# Mutating a minibinder against a DUF3293 protein

The target was a DUF3293 domain-containing protein from Wenzhouxiangella.

Target sequence: MSCSRAGCSKNSSANGRRAVDGAIGSLSRLDGALIAAYRAALYRIADRFDLKIDQASPELAAWQLAHKVDCSALLTACNPAGQRVDERVNQSATAALAARIRRAHWPHSPTLGLDPAGRWPAEPGFLVGGLALAPARELGRLFDQNAIVWAGSDAVPRLILLR

Starting minibinder sequence: MTIYEILKIGYPFLQEDLAETQAEIAASGDDDERDDLEEDAREIRRDMATTKRFIDQLAAEMQ

Predicted complex (target, then binder):
Amino acid sequence: MSCSRAGCSKNSSANGRRAVDGAIGSLSRLDGALIAAYRAALYRIADRFDLKIDQASPELAAWQLAHKVDCSALLTACNPAGQRVDERVNQSATAALAARIRRAHWPHSPTLGLDPAGRWPAEPGFLVGGLALAPARELGRLFDQNAIVWAGSDAVPRLILLR
Amino acid sequence: MTIYEILKIGYPFLQEDLAETQAEIAASGDDDERDDLEEDAREIRRDMATTKRFIDQLAAEMQ
């Protein structure tokens, strides 16, 4: 039995940081275009199936059942606060997130966030089983992320804004 | 939060992972399992070294 770290060495992607778009109406951390981009993304799990925000997923339900969990969170450590960073820095942050997940003994699978328009490179992350919404938010904030994806027992991935 | 701060938060997670893996190696009675764990430890050490290097570089740039 071996512990694979292949997902931890995935290339970075340029996720939008929650930008403060002006004061009162001219500075918005998450304007409609950014939220639409997050919703348009394809979230590929273990190179086996894809998730879309607000779409129930029989494959996610099966994944949760197989891991004996009733919720899951999709998290990344890449490009914290939407800052484009060196690929090696993203790899280091991803390794740290993986270590946190492994030591907490949460079942998990590697993921890739994909831009269907091809404007941004694939963003590695993890689908983490059994991580309830409140601690999922906390873990996303620990790595300074703008948003996470979370699903309950209904296996409907939902976009959760951390800002 | 700066990149430096995020890596500083993450580095202890790698340290904990290494320490637990080393304990599992010491407790293992099966050669195949121990070999797998030793490979895991090598990977964690590589990740720690890379992370430490970036932390030190960023700390120096902040002077």

All structures and effects here came from computational prediction, and none was confirmed by experiment.

Design 1. The mutation D31G replaced an aspartate in the binder's second helix that had no consistent contact with the target. For D31G, predicted binding was about steady. The mutant could not be placed reliably on the target, but the aspartate had little to lose there. The starting sequence remained the template, the best design so far on which the next was built.

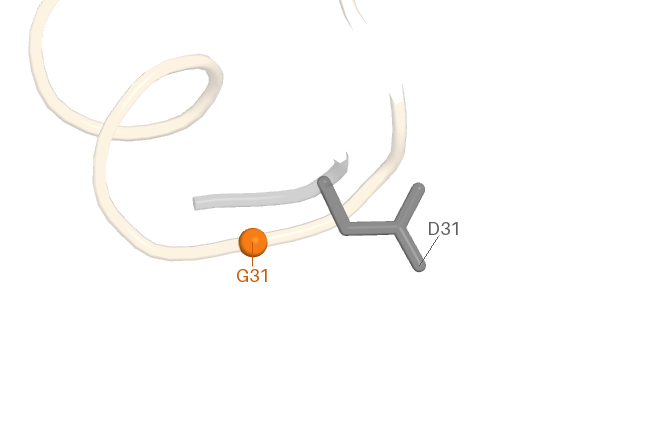
D31G, with no target residue near enough to draw; close-ups show the old side chain in gray, the new one in orange and target residues in blue. These views use one predicted model apiece and draw its polar contacts as dashes; the discussion ignores those that don't recur across predictions.

Design 2. I9G and F13L changed the first helix, where I9 rested on target L142 and F13 on target A99, R100, L142 and F143. The pair yielded a binder predicted to grip less firmly than the template and was dropped. Its contacts were uncertain. Smaller side chains probably covered this largely hydrophobic patch less well, though neither mutation could be blamed alone.

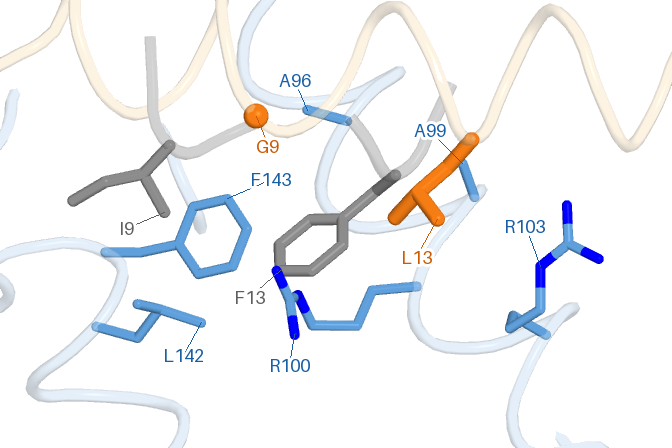
F13L and I9G, with target A96, A99, R100, R103, L142 and F143.

Design 3. E16M replaced a first-helix glutamate that only grazed target R103. The modelled hold on the target was neither tighter nor looser, so the template stayed. The methionine's contacts were unresolved, but the charge at this position seemed dispensable at this stage.

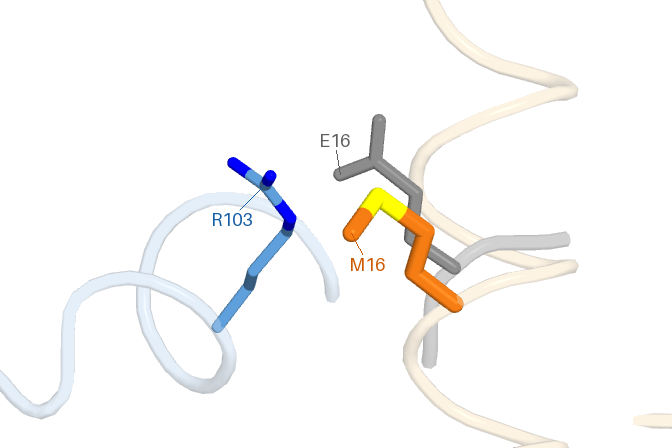
E16M, with target R103.

Design 4. E20K reversed the charge of a first-helix residue that formed a salt bridge with target R103. In this mutant, predicted binding was diminished, and E20 was retained. No dependable structure emerged, but a lysine would be expected to repel the arginine that the glutamate had attracted.

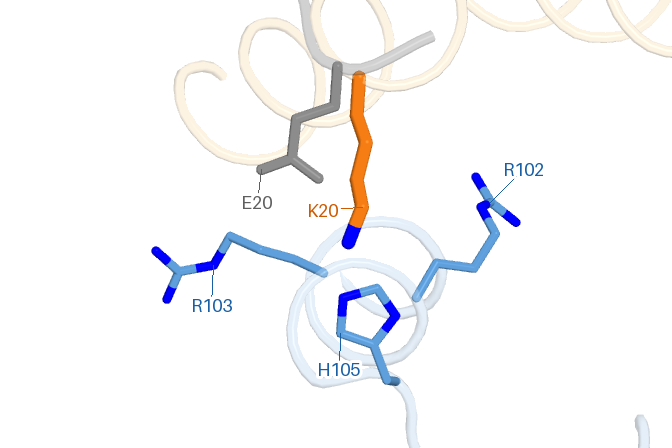
E20K, with target R102, R103 and H105.

Design 5. F13S changed only the binder phenylalanine that lay against target A99, R100, L142 and F143. It weakened predicted binding and was discarded. Although the new arrangement was unclear, a small polar serine probably could not replace the ring's broad hydrophobic contact, a reading also consistent with design 2.

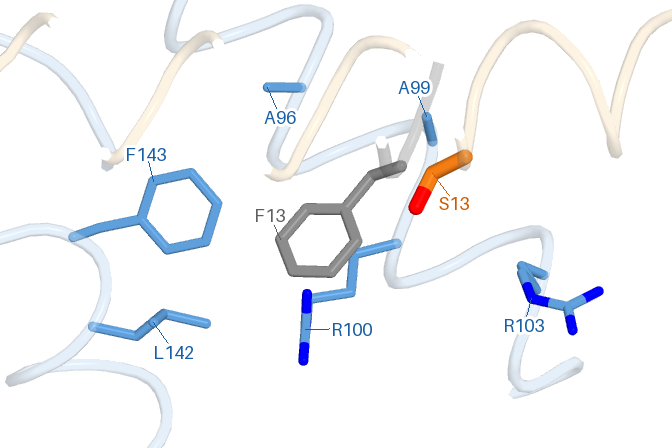
F13S, with target A96, A99, R100, R103, L142 and F143.

Design 6. D40I replaced a second-helix aspartate that had no lasting contact with the target. Adding it was predicted to make binding tighter, and this design became the template. The isoleucine only brushed target R102, too little contact to explain the gain.

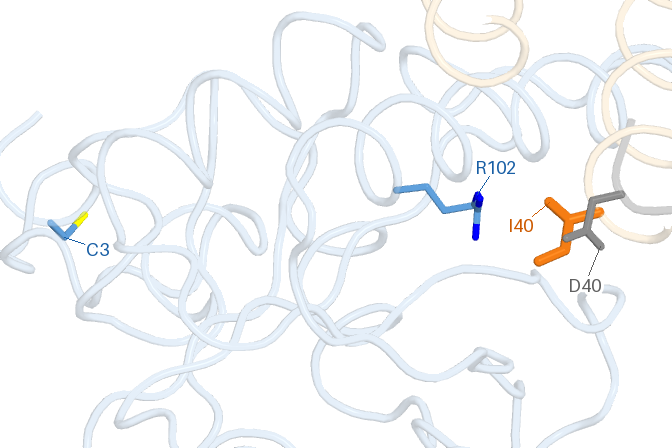
D40I, with target C3 and R102.

Design 7. I3T, L7M and E16Y came together on the first helix. In the template, I3 touched target P80 and V85, L7 touched target S92 and A93, and E16 now lay against target R103 and formed a salt bridge with it. For this trio, predicted binding was far lower, and none was kept. The binder's placement was uncertain. Lost hydrophobic packing or the lost salt bridge may have contributed, but the effects could not be separated.

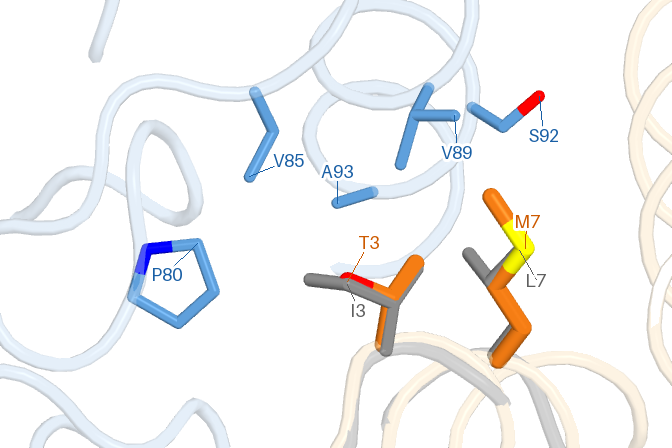
I3T and L7M, laid onto the earlier design's pose, with target P80, V85, V89, S92 and A93.

Design 8. I6F and E20Q altered two first-helix residues: I6 sat against target P80 and D144, and E20 was now hydrogen-bonded to target H105. They yielded a binder predicted to grip more firmly, and both joined the template. F6 kept the old contacts and added target V89, A93 and F143, while Q20 leaned on target R103. Elsewhere, binder I3 shifted from target P80 to V89, and binder D17 gained a salt bridge with target R103. Binder L7 and F13 lost touch with target S92 and A99, respectively. The larger ring plausibly filled a hydrophobic space better, but neither mutation was tested alone.

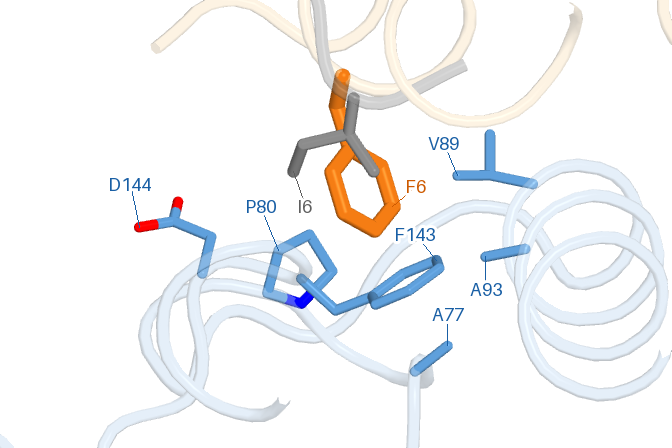
I6F, with target A77, P80, V89, A93, F143 and D144.

Design 9. T50F replaced a second-helix threonine that just reached target S92. The modelled hold on the target became tighter, and the mutation was carried forward. The ring lay against target R88 and Q91, whose side chains offer carbon surface beneath their polar tips. That packing may have helped, as may simply removing the threonine.

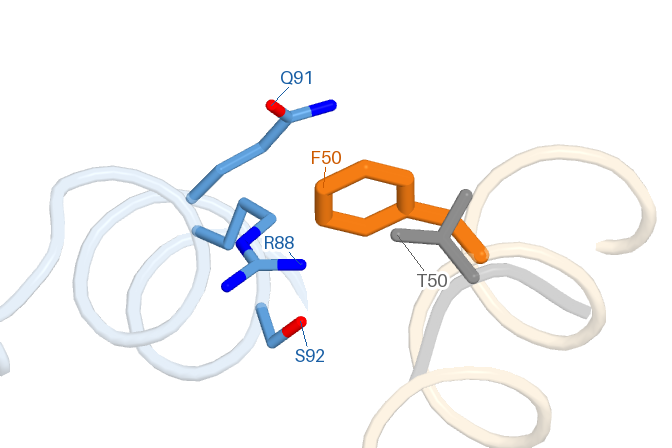
T50F, with target R88, Q91 and S92.

Design 10. F54L trimmed a second-helix residue that rested on target R88 and V89. In this mutant, predicted binding was enhanced, making it the template. The leucine kept both contacts, and binder Q57 gained a hydrogen bond to target R88. A smaller side chain may have let this stretch of helix settle more comfortably against the arginine.

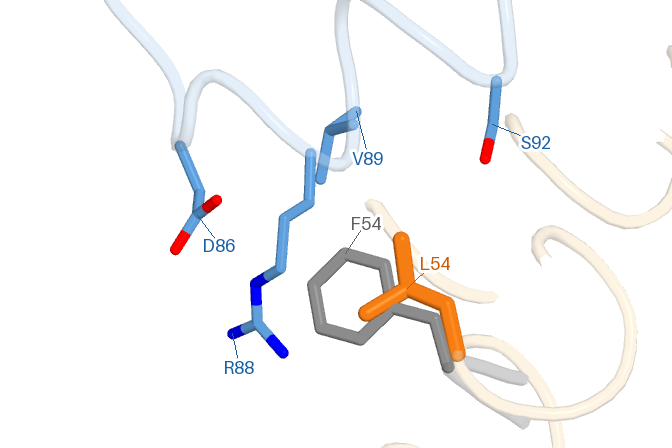
F54L, with target D86, R88, V89 and S92.

Design 11. L7K put a charge on the first helix in place of a leucine that by now only skimmed target V89 and S92. It greatly weakened predicted binding, and L7 stayed. The lysine found no stable partner on the target. Binder F13 picked up target A96, but binder I3 lost target V89 and binder F6 lost target P80. The charge probably disturbed a hydrophobic cluster that the leucine had supported despite its own light contact.

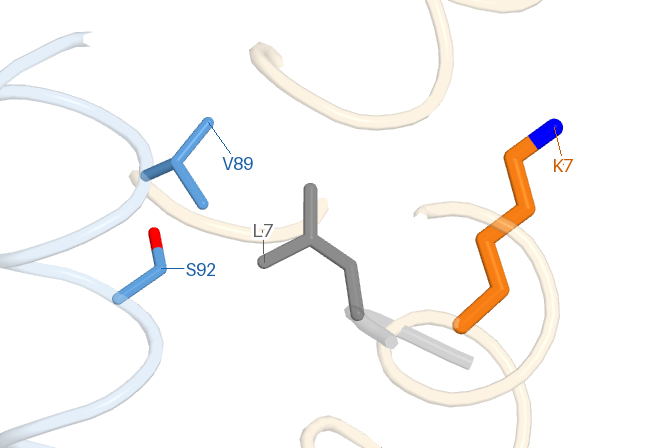
L7K, with target V89 and S92.

Design 12. P12V, D17F and Q57E arrived together. On the first helix, P12 had no regular target contact, while D17 touched target A99, R102 and R103 and formed a salt bridge with R102. On the second, Q57 was hydrogen-bonded to target R88. Adding the three was predicted to make binding tighter, and all entered the template. V12 stayed out of the interface, F17 covered the same residues as the aspartate, and E57 formed a salt bridge with target R88. Binder Q20 gained a hydrogen bond to the backbone of target R103 and binder F50 reached target S92, while binder I40 and T51 lost their packing against target R102 and S92, respectively. The new ring, the new charge pair or the removal of a helix-straining proline could each have helped.

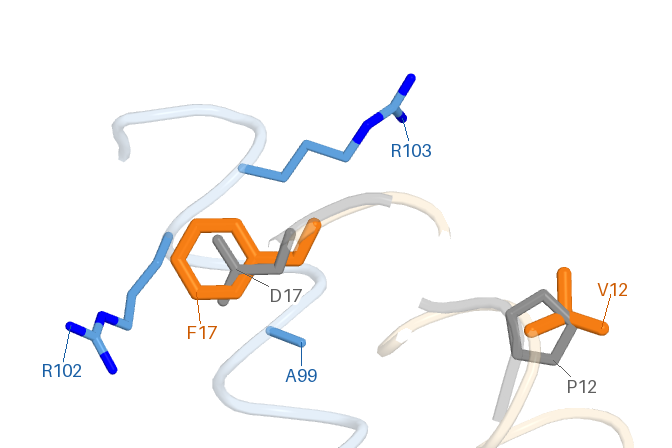
D17F and P12V, with target A99, R102 and R103.

Design 13. L54Y placed an aromatic ring where the binder's leucine touched target R88. For L54Y, predicted binding was far lower, so the leucine remained. The new contacts could not be established. Since leucine had also beaten phenylalanine, this site probably had limited room for a ring.

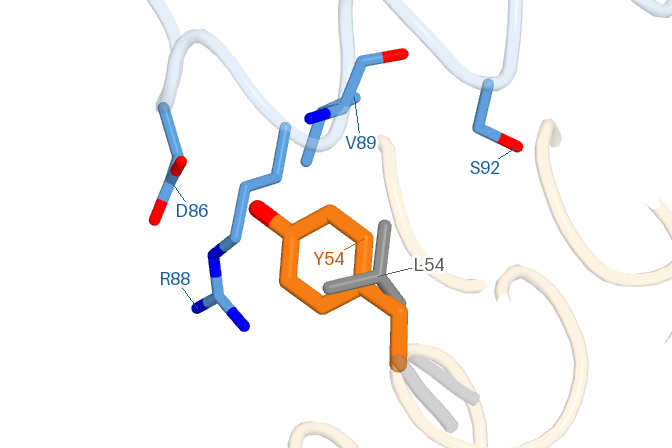
L54Y, laid onto the earlier design's pose, with target D86, R88, V89 and S92.

Design 14. F50N exchanged the binder ring lying on target R88, Q91 and S92 for a small amide. It yielded a binder predicted to grip about as firmly, and the template kept F50. The asparagine made no persistent target contact, so the ring's packing appeared unnecessary in this template and may not have been the whole reason for the gain in design 9.

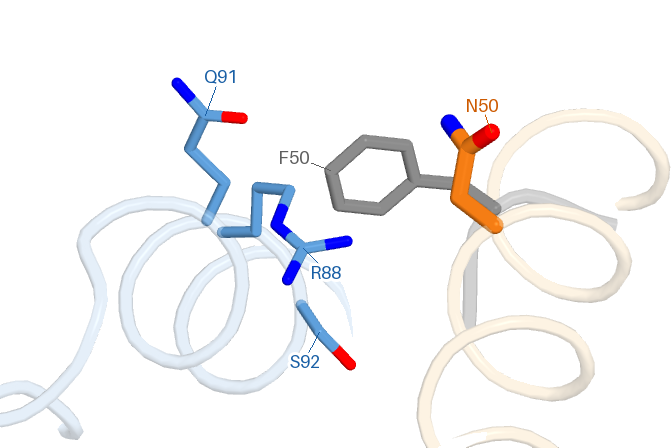
F50N, with target R88, Q91 and S92.

Design 15. D47E lengthened a second-helix acidic residue that touched target A95. The modelled hold was neither tighter nor looser, and D47 stayed. The glutamate met the same alanine, suggesting that the extra carbon was tolerated but added nothing.

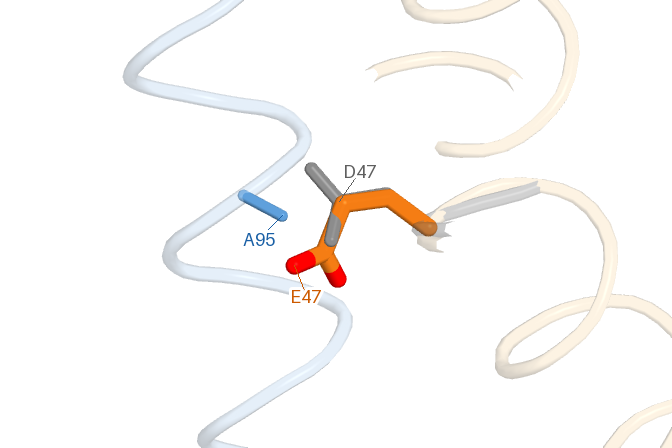
D47E, with target A95.

Design 16. E16I replaced the binder glutamate lying alongside target R103. In this mutant, predicted binding was diminished, and it was set aside. The isoleucine still touched R103, so the contacts alone did not explain the drop. Methionine had been tolerated earlier, so either the branched shape suited the site less well or the negative charge mattered more in this later template.

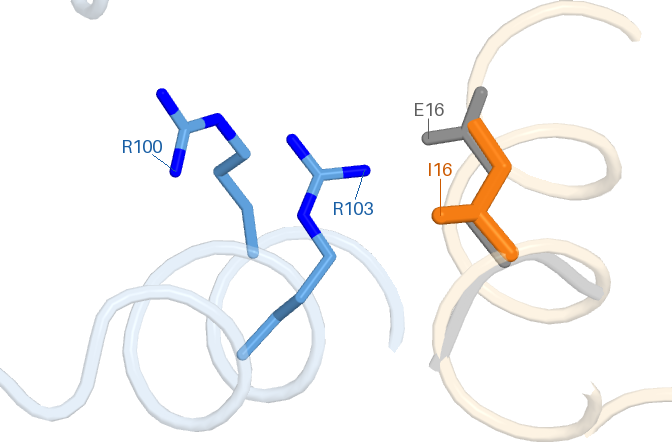
E16I, with target R100 and R103.

The best binder overall was design 12, carrying I6F, P12V, D17F, E20Q, D40I, T50F, F54L and Q57E. It was predicted to bind far better than the starting sequence, and its interface was modelled with confidence.

Final sequence: MTIYEFLKIGYVFLQEFLAQTQAEIAASGDDDERDDLEEIAREIRRDMAFTKRLIDELAAEMQ

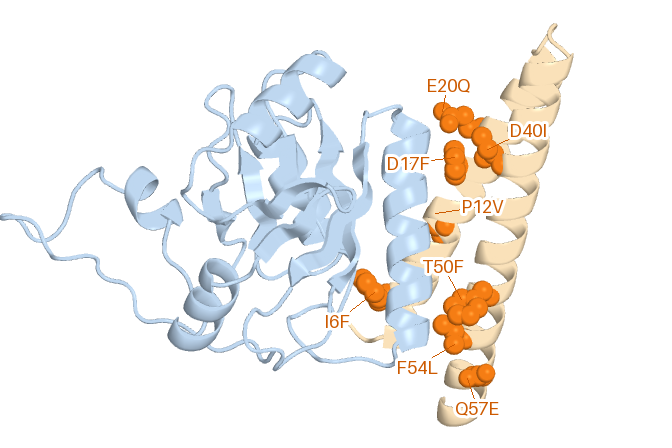
The whole final complex, with the target in pale blue, the binder in pale orange and side chains that differ from the start as orange spheres.

Against this target, the predictions favored a hydrophobic face on the binder's first helix. F6 lay on target P80, V89, A93 and F143, F13 on target R100, L142 and F143, and F17 on target A99, R102 and R103. Of these rings, only F13 was tested by a single mutation. Aliphatic residues completed the face, with binder I3 and L7 on target V89 and binder L14 on target A95 and A96.

Around the target's arginines, the favored binder had leucine at position 54 and acidic or neutral polar partners: E57 for target R88, E43 for target R102, and E16 and Q20 for target R103. Binder position 40 did better with isoleucine than aspartate, position 47 accepted either acid, and position 50 accepted phenylalanine or asparagine. The predictions argued against lysine at binder position 7 or 20, a small polar residue at 13, isoleucine at 16 and an aromatic ring at 54.